# Talking to a Carrier Domain: A Binder Design Run, Mutant by Mutant

Let me start with one serine. In carrier domains, the serine of this motif is typically where the phosphopantetheine arm is attached, and here it sits in the middle of the site we wanted to cover. The target is a carrier domain-containing protein from *Nocardia terpenica*.

Target sequence: MSDSVEPGADVVAWHITESWRRALGVPEIADDDDFFELGGNSLLVTRIVSYLRRELQVEVEMLQVFDTSCFGEFRSVVEESVARSKESAHER

The binder was a 66-residue, three-helix minibinder.

Starting binder: SMSIKELKEELAELLKEFIRKVIEKGEATEKNRRIIQSIFEAINNAEDIDREELEMAISFLARLLD

A model of the two together, with the target as the first chain:
Amino acid sequence: MSDSVEPGADVVAWHITESWRRALGVPEIADDDDFFELGGNSLLVTRIVSYLRRELQVEVEMLQVFDTSCFGEFRSVVEESVARSKESAHER
Amino acid sequence: SMSIKELKEELAELLKEFIRKVIEKGEATEKNRRIIQSIFEAINNAEDIDREELEMAISFLARLLD
Repeated sequence: MSDSVEPGADVVAWHITESWRRALGVPEIADDDDFFELGGNSLLVTRIVSYLRRELQVEVEMLQVFDTSCFGEFRSVVEESVARSKESAHER
Repeated sequence: SMSIKELKEELAELLKEFIRKVIEKGEATEKNRRIIQSIFEAINNAEDIDREELEMAISFLARLLD
């Protein structure tokens, strides 16, 4: 089962990008794109959060998209959250 | 268990409380305006929003109200 394998950094970044691509229906997302300027709304926020929780097993909240609506900043915060989750599991 | 309609009604009630809180505390920030508009749009325009999505939005507003 792939659930026991921790994803590498490039897989994590890919999923974060994919969460926005799928939600917004666009082929590419640039670091300076704003979620709400691209037509995002709270329904799409829930879909991003659900996708990332499922694929990355990370505690992402809806507020995160509102706090960091710029993609590059959002990706960096989520990458940090994934790294902290892995660190906490090791320190048990 | 609550129906989709009942969940939308609960979310609408929580949204009204959030709007009241924002006005009373003078917290009409751009972030709070985006939250309000985004949930309002979900309640009124999303025909295929599912139970999990509604429950997530309800939990989100409930926490902001705490």

That serine is target Ser42. Around it lay greasy target residues (Phe36, Leu43, Met62, Leu63, Phe66), acidic ones (Asp34, Glu61, Asp67) and a basic one, Arg47. The binder met them with its second and third helices. Everything I say about structure and binding was inferred from computed models; nobody has measured any of it. Each mutant was compared with the running best, and every edit was in the binder. Try guessing each result before I give it.

## 1. S38N and F60I

Binder Ser38, on helix 2, packed on target Asn41, Ser42 and Phe66, and its backbone hydrogen-bonded to Ser42. Binder Phe60, on helix 3, packed on target Met62, Leu63 and Phe66. For the S38N and F60I variant, the interface with the target was predicted to bind much worse. The model could not place the binder dependably, so there were no new contacts to read. Asparagine is bulkier than serine, which may have crowded the helix. The starting design stayed the running best.

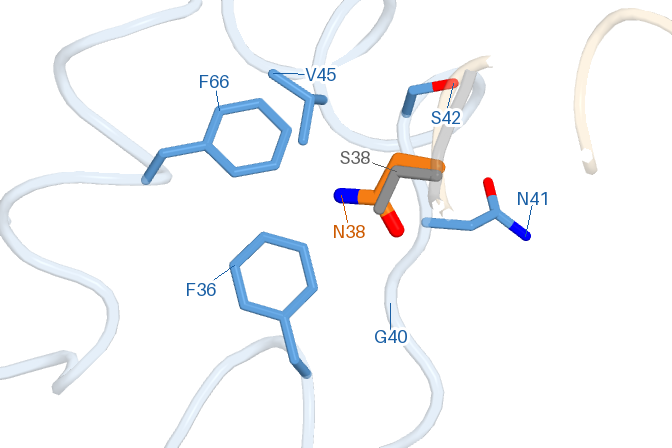
Close-up of S38N, old side chain gray and new one orange, with target Phe36, Gly40, Asn41, Ser42, Val45 and Phe66 in blue. Here and below, any dashes link polar atoms that lie close in one sampled model; the text goes by what most predictions agree on, which may be fewer bonds.

## 2. I35Y and E53N

Binder Ile35 packed on target Phe66. Binder Glu53, on helix 3, packed on target Leu43 and Thr46 and formed a salt bridge with Arg47. Relative to the running best, I35Y with E53N made the predicted interaction with the target much weaker. Again the binder had no trustworthy placement. Asparagine carries no charge, so it could not have kept the salt bridge, a likely part of the trouble. Neither edit was kept.

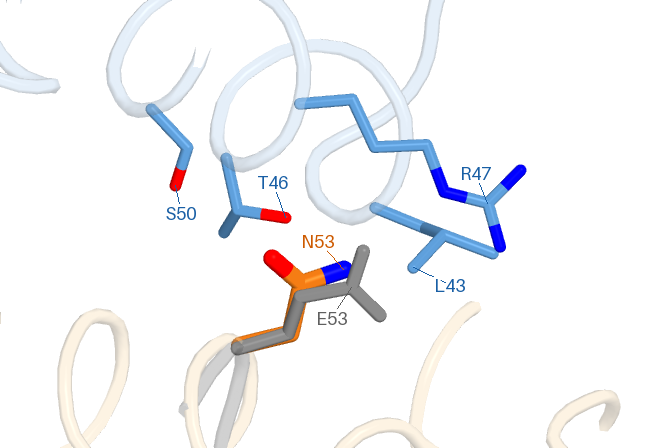
Close-up of E53N with target Leu43, Thr46, Arg47 and Ser50.

## 3. I35V and S38G

This mutant returned to the same two helix 2 positions, Ile35 against target Phe66 and Ser38 beside target Asn41, Ser42 and Phe66, but with smaller side chains. The pair is worth a look, because it was predicted to improve binding to the target by a large margin. The binder shifted. Val35 still packed on Phe66, and its backbone now hydrogen-bonded to Ser42, while Gly38 only grazed its neighbours. Binder Arg34 gained hydrogen bonds to the backbone of target Phe36 and Gly40, though it lost its salt bridge with Asp34, and binder Lys31 lost its own with Asp67. Less bulk probably let the helix resettle. Both edits were carried forward.

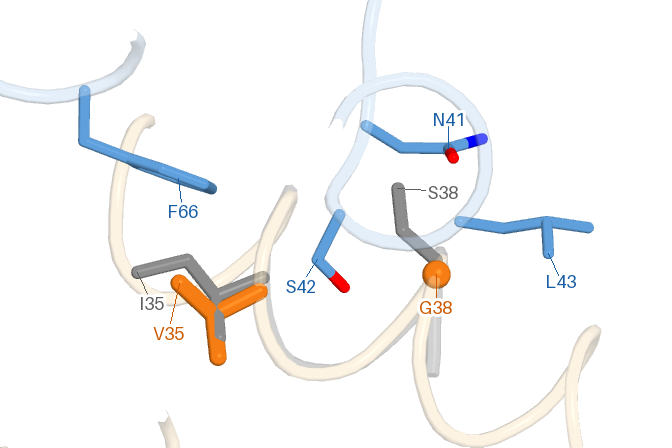
Close-up of S38G and I35V with target Asn41, Ser42, Leu43 and Phe66.

## 4. F60I and L64V

Phe60 still packed on target Met62, Leu63 and Phe66; binder Leu64 had no steady contact. Together, F60I and L64V in the binder were expected to lower affinity for the target substantially. No reliable pose emerged. Isoleucine branches right beside the backbone, and that shape may have suited position 60 poorly. The running best stood.

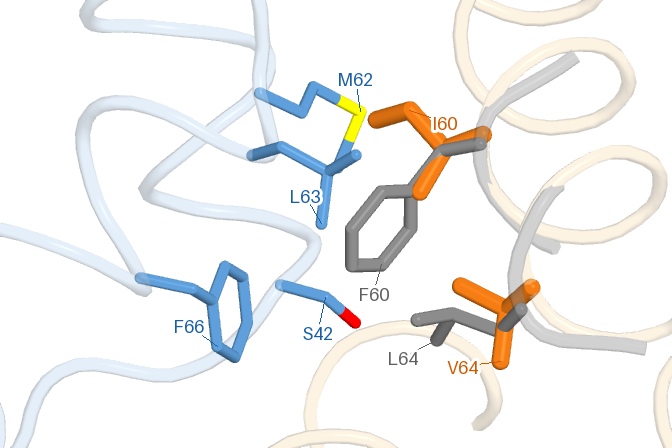
Close-up of F60I and L64V with target Ser42, Met62, Leu63 and Phe66.

## 5. R34E and I39L

Binder Arg34 hydrogen-bonded to the backbone of target Phe36 and Gly40, packed on Phe36 and Asn41, and paired backbone to backbone with Ser42. Binder Ile39 also offered a backbone hydrogen bond to Ser42. R34E with I39L left the predicted hold of the binder on the target, versus the running best, much looser. Glu34 kept Phe36 and a backbone hydrogen bond to Ser42, but the links to Phe36 and Gly40 backbone were gone. Leu39 kept its bond and packed on Ser42. A negative charge near target Asp34 was probably unwelcome. Both edits were dropped.

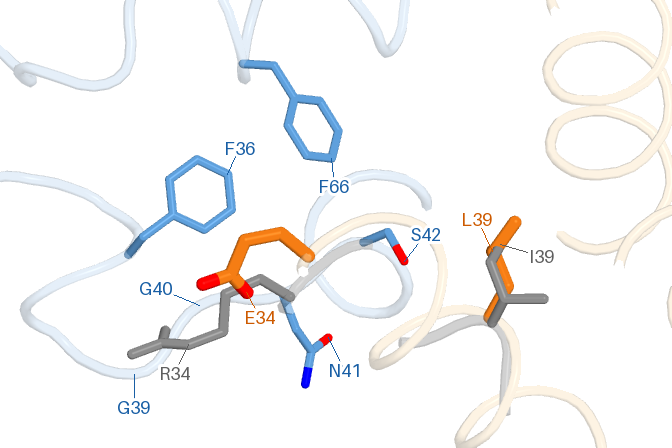
Close-up of R34E and I39L with target Phe36, Gly39, Gly40, Asn41, Ser42 and Phe66.

## 6. G38S and I49V

Here serine came back at position 38, where glycine had only brushed target Asn41, Ser42 and Leu43. Binder Ile49, in a loop, lightly touched Leu43 and Arg47. With G38S and I49V, predicted binding came out weaker than for the running best. Yet Ser38 packed on Asn41, Ser42 and Phe66, Val49 packed on Leu43, and the salt bridges from binder Lys31 to Asp67 and Arg34 to Asp34 returned. Arg34's bonds to the target backbone were lost in exchange. The contacts alone don't settle the matter. Glycine and isoleucine stayed.

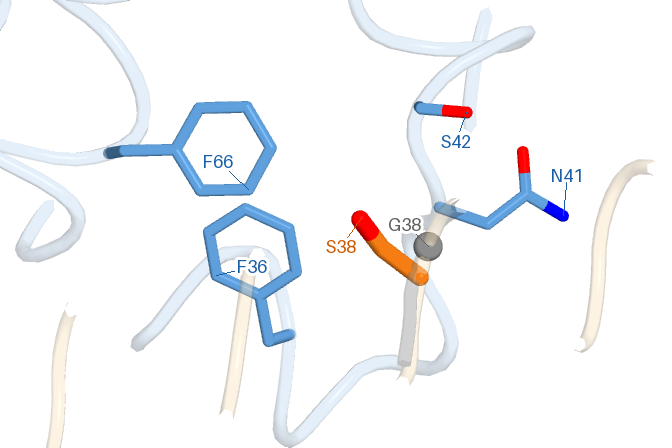
Close-up of G38S with target Phe36, Asn41, Ser42 and Phe66.

## 7. E41D and A42G

Binder Glu41 and Ala42 each made only light contact with target Leu43. For the E41D and A42G variant, the interface with the target was predicted to bind much worse. Asp41 touched Asn41 and Leu43 lightly, Gly42 just Leu43. Elsewhere, salt bridges appeared from Lys31 to Asp67 and from binder Arg63 to Glu61, so the contacts don't explain the drop. The running best was unchanged.

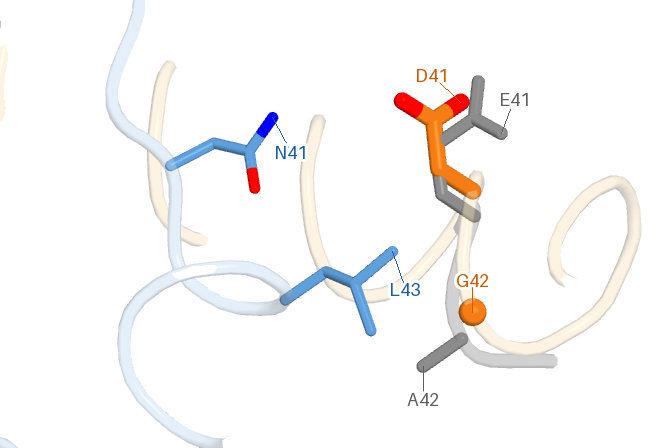
Close-up of E41D and A42G with target Asn41 and Leu43.

## 8. G38S and R63N

Gly38 had its faint contacts with target Asn41, Ser42 and Leu43, and Arg63 brushed Leu63. Relative to the running best, G38S with R63N made the predicted interaction with the target much weaker, with no believable pose. Asparagine lacks arginine's positive charge, which may have mattered near target Glu61. Neither edit survived.

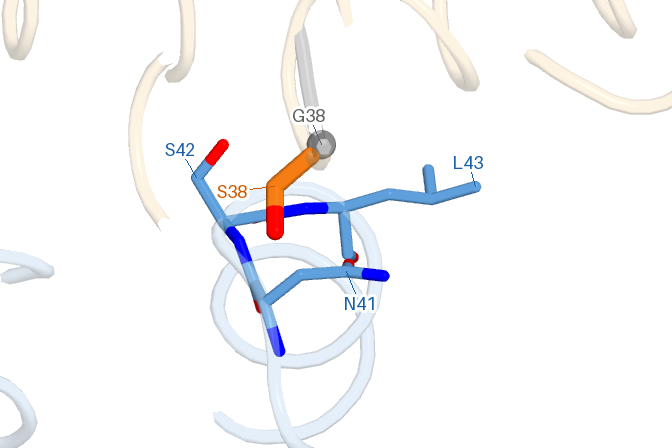
Close-up of G38S with target Asn41, Ser42 and Leu43.

## 9. R34L and G38I

This pair replaced Arg34, with its hydrogen bonds to target Phe36 and Gly40 backbone, and Gly38, lightly placed by Ser42. It is worth a look, because it was predicted to impair binding to the target badly. The pose fell apart in the model. Leucine cannot make arginine's side-chain hydrogen bonds, a plausible contributor. Arginine and glycine were retained.

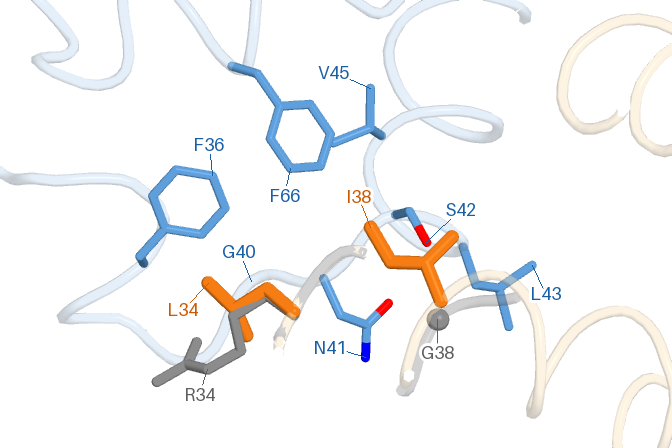
Close-up of R34L and G38I with target Phe36, Gly40, Asn41, Ser42, Leu43, Val45 and Phe66.

## 10. G38A and F60L

Alanine is the smallest step up from glycine at position 38, beside target Ser42. Phe60 was packing on target Met62, Leu63 and Phe66. G38A with F60L in the binder was expected to lower affinity for the target greatly. No placement could be trusted, so the loss can't be assigned to either edit. Both were set aside.

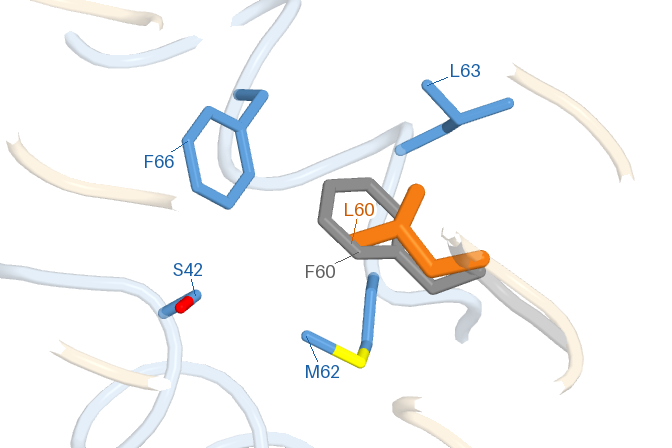
Close-up of F60L with target Ser42, Met62, Leu63 and Phe66.

## 11. R34Y and A46Y

Arg34 had the target contacts we've met; binder Ala46, in a loop, packed on Leu43. R34Y with A46Y left the predicted hold of the binder on the target, versus the running best, looser. Tyr34 kept Phe36 and the backbone pairing with Ser42, but not the hydrogen bonds to Phe36 and Gly40 backbone. Tyr46 found no steady partner. Tyrosine has no positive charge, probably a handicap at 34. The running best held.

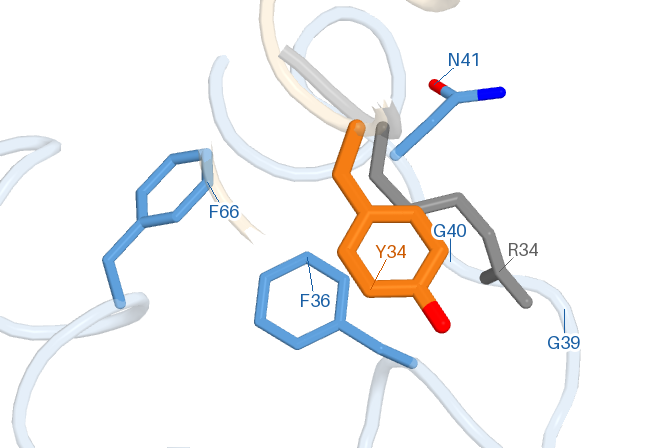
Close-up of R34Y with target Phe36, Gly39, Gly40, Asn41 and Phe66.

## 12. I39T and A57I

Ile39 touched target Ser42 through its backbone alone, while binder Ala57, on helix 3, barely met Thr46 and Met62. With I39T and A57I, predicted binding came out stronger than for the running best. Thr39 kept the backbone hydrogen bond and added one from its side chain to Ser42. Ile57 now packed on Thr46 and Met62. A polar group by the serine and a larger greasy one by the methionine probably both suited their surroundings, though nothing separates them. Both were carried forward.

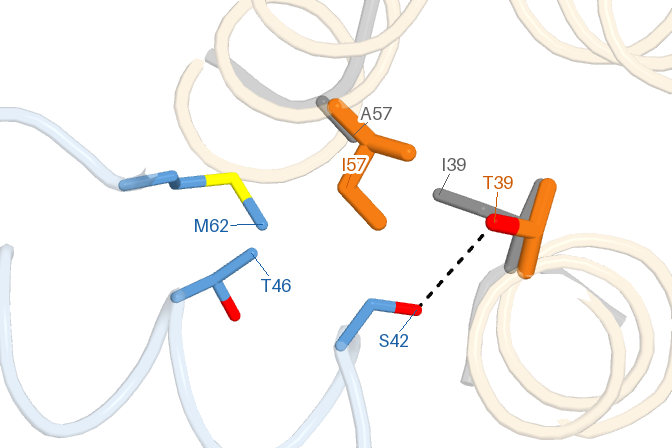
Close-up of A57I and I39T with target Ser42, Thr46 and Met62.

## 13. E41D and F60I

Glu41 lightly touched target Asn41 and Leu43; Phe60 packed on Met62, Leu63 and Phe66. For the E41D and F60I variant, the interface with the target was predicted to bind much worse, without a usable pose. Isoleucine's branching near the backbone may again have been awkward at 60. Neither edit was adopted.

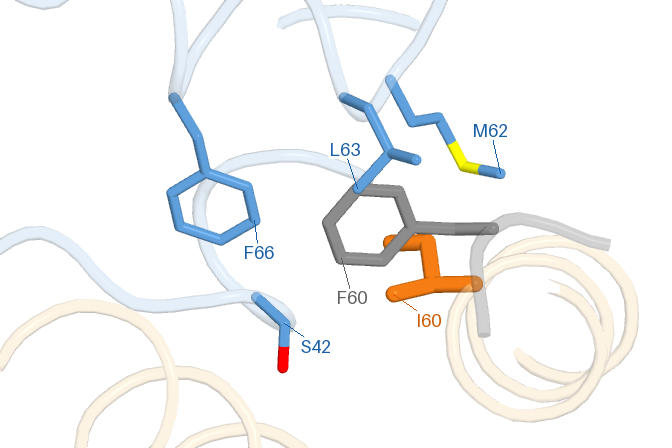
Close-up of F60I with target Ser42, Met62, Leu63 and Phe66.

## 14. K31Q and L64R

Lys31 packed on target Phe36 and Phe66, and its side chain hydrogen-bonded to the Phe66 backbone. Leu64 brushed Leu63. Relative to the running best, K31Q with L64R made the predicted interaction with the target weaker. Gln31 kept Phe66 and hydrogen-bonded to Asp67; Arg64 still only brushed Leu63. Glutamine's lack of charge probably counted against it beside an aspartate. Lysine and leucine stayed.

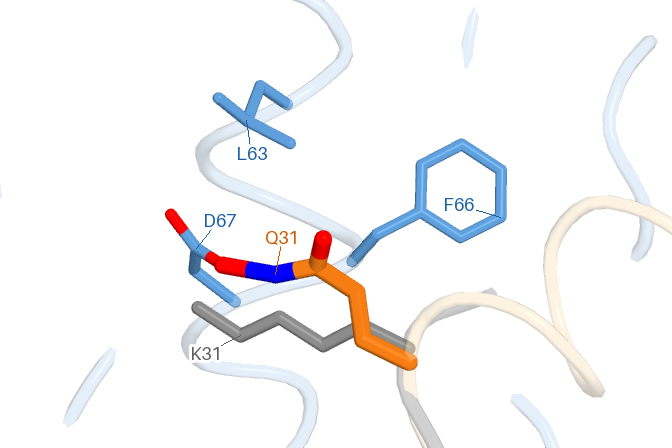
Close-up of K31Q with target Leu63, Phe66 and Asp67.

## 15. A42Y and E53W

Ala42 lightly touched target Leu43, and Glu53 packed on Thr46 and Arg47 with a salt bridge to Arg47. This pair is worth a look, because it was predicted to impair binding to the target severely. Tyr42 packed on Leu43, and Trp53 on Leu43 and Arg47, but the salt bridge vanished, as did Arg34's backbone pairing with Ser42. Tryptophan's missing charge is a likely cost. Both edits were rejected.

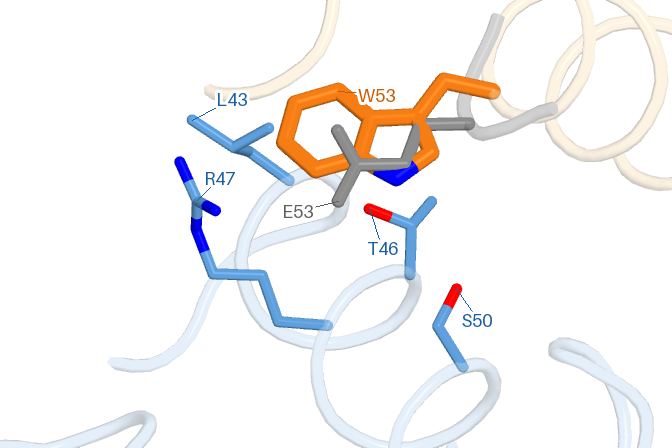
Close-up of E53W with target Leu43, Thr46, Arg47 and Ser50.

## 16. I57V and F60V

Ile57 packed on target Thr46 and Met62, and Phe60 on Met62, Leu63 and Phe66. I57V with F60V in the binder was expected to lower affinity for the target sharply. The model gave no firm pose. Valine offers less greasy surface than either original, which probably hurt. The running best remained.

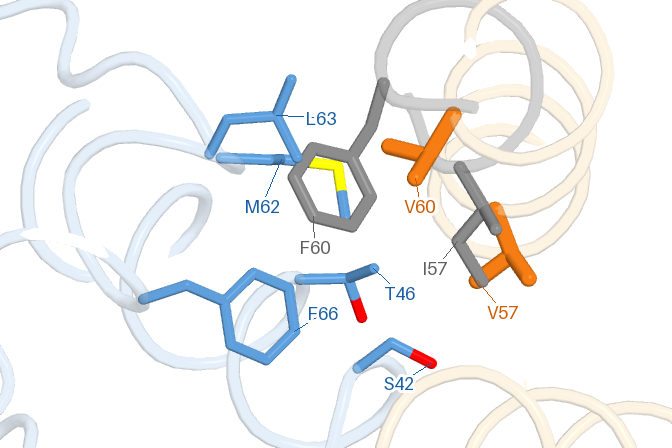
Close-up of F60V and I57V with target Ser42, Thr46, Met62, Leu63 and Phe66.

## 17. K31R and F60L

Lys31 held target Phe36 and Phe66 but had no salt bridge; Phe60 packed on Met62, Leu63 and Phe66. K31R with F60L left the predicted hold of the binder on the target, versus the running best, tighter. Arg31 packed on Leu63 and Phe66 and formed a salt bridge with Asp67. Leu60 kept Met62 and Leu63 but let go of Phe66. The new charge pairing probably helped, though leucine's share is unknown. Both edits were carried forward.

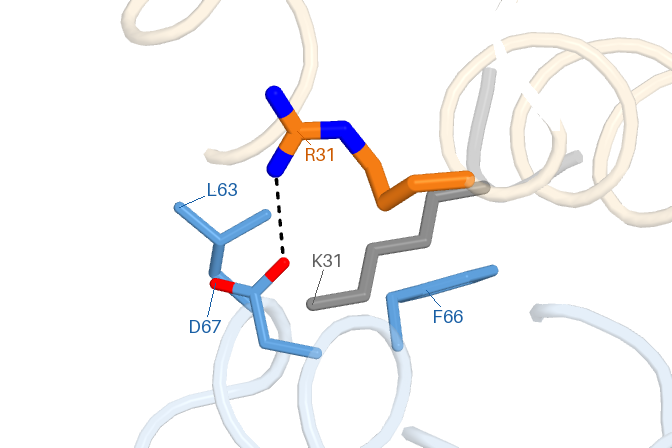
Close-up of K31R with target Leu63, Phe66 and Asp67.

## 18. E53D and L60V

Glu53 packed on target Leu43, Thr46 and Arg47 and bridged to Arg47; Leu60 packed on Met62 and Leu63. With E53D and L60V, predicted binding came out much weaker than for the running best. Asp53 kept only Thr46, and Val60 only Met62. Aspartate has glutamate's charge on a shorter side chain, so it may not have reached Arg47. Neither was kept.

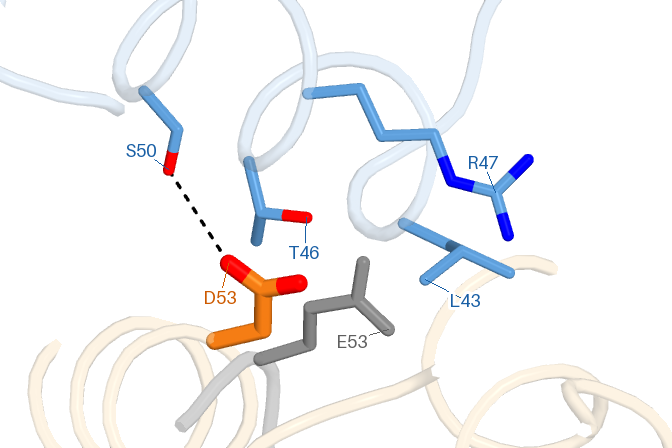
Close-up of E53D with target Leu43, Thr46, Arg47 and Ser50.

## 19. A42V and S59G

Ala42 packed on target Leu43, while binder Ser59 had no steady contact. For the A42V and S59G variant, the interface with the target was predicted to bind worse. Val42 added Ser42 to its contact with Leu43, and Gly59 still touched nothing steadily. The contacts don't account for the loss. The running best stood.

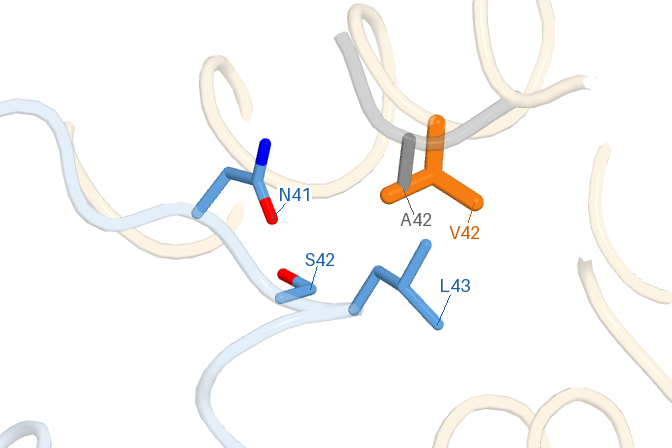
Close-up of A42V with target Asn41, Ser42 and Leu43.

## Where it ended, and what this target wants

The overall best was therefore mutant 17, with six edits from the start: K31R, I35V, S38G, I39T, A57I and F60L. It was predicted to bind far better than the starting design.

Final binder: SMSIKELKEELAELLKEFIRKVIEKGEATERNRRVIQGTFEAINNAEDIDREELEMIISLLARLLD

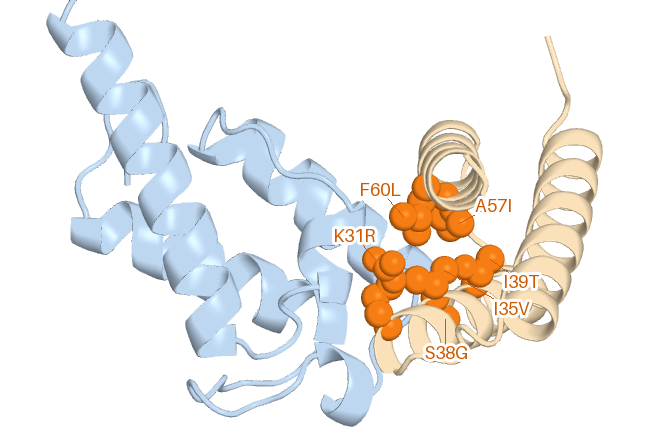
The whole final complex, target pale blue and binder pale orange, with side chains that differ from the start as orange spheres.

What do the predictions favor? Beside target Ser42, they favor a slim helix: glycine at binder 38, with threonine at 39 to hydrogen-bond to the serine. Every larger residue tried at 38 sat in a losing pair, though always with a partner edit. Near the acidic Asp34 and Asp67, they favor positive charge. Arginine at 34 outlasted glutamate, leucine and tyrosine, and arginine at 31 came with the last gain.

Against target Arg47, they favor glutamate at 53; asparagine, tryptophan and even aspartate all appeared in much weaker mutants. Along Thr46, Met62 and Leu63, they favor greasy side chains: isoleucine at 57 and leucine at 60, with binder Met56, never edited, between them. Isoleucine and valine at 60 failed in every pairing, while leucine failed once and succeeded once, so the partner or background matters there. At 42, by Leu43, alanine outlasted glycine, valine and tyrosine.

What to avoid, then, is bulk at 38, lost or reversed charge at 31, 34 and 53, and branching beside the backbone at 60. Don't simply count contacts, either: several mutants gained some and were still predicted to bind worse. And since the edits always came in pairs, treat each of these lessons as a lead to test singly.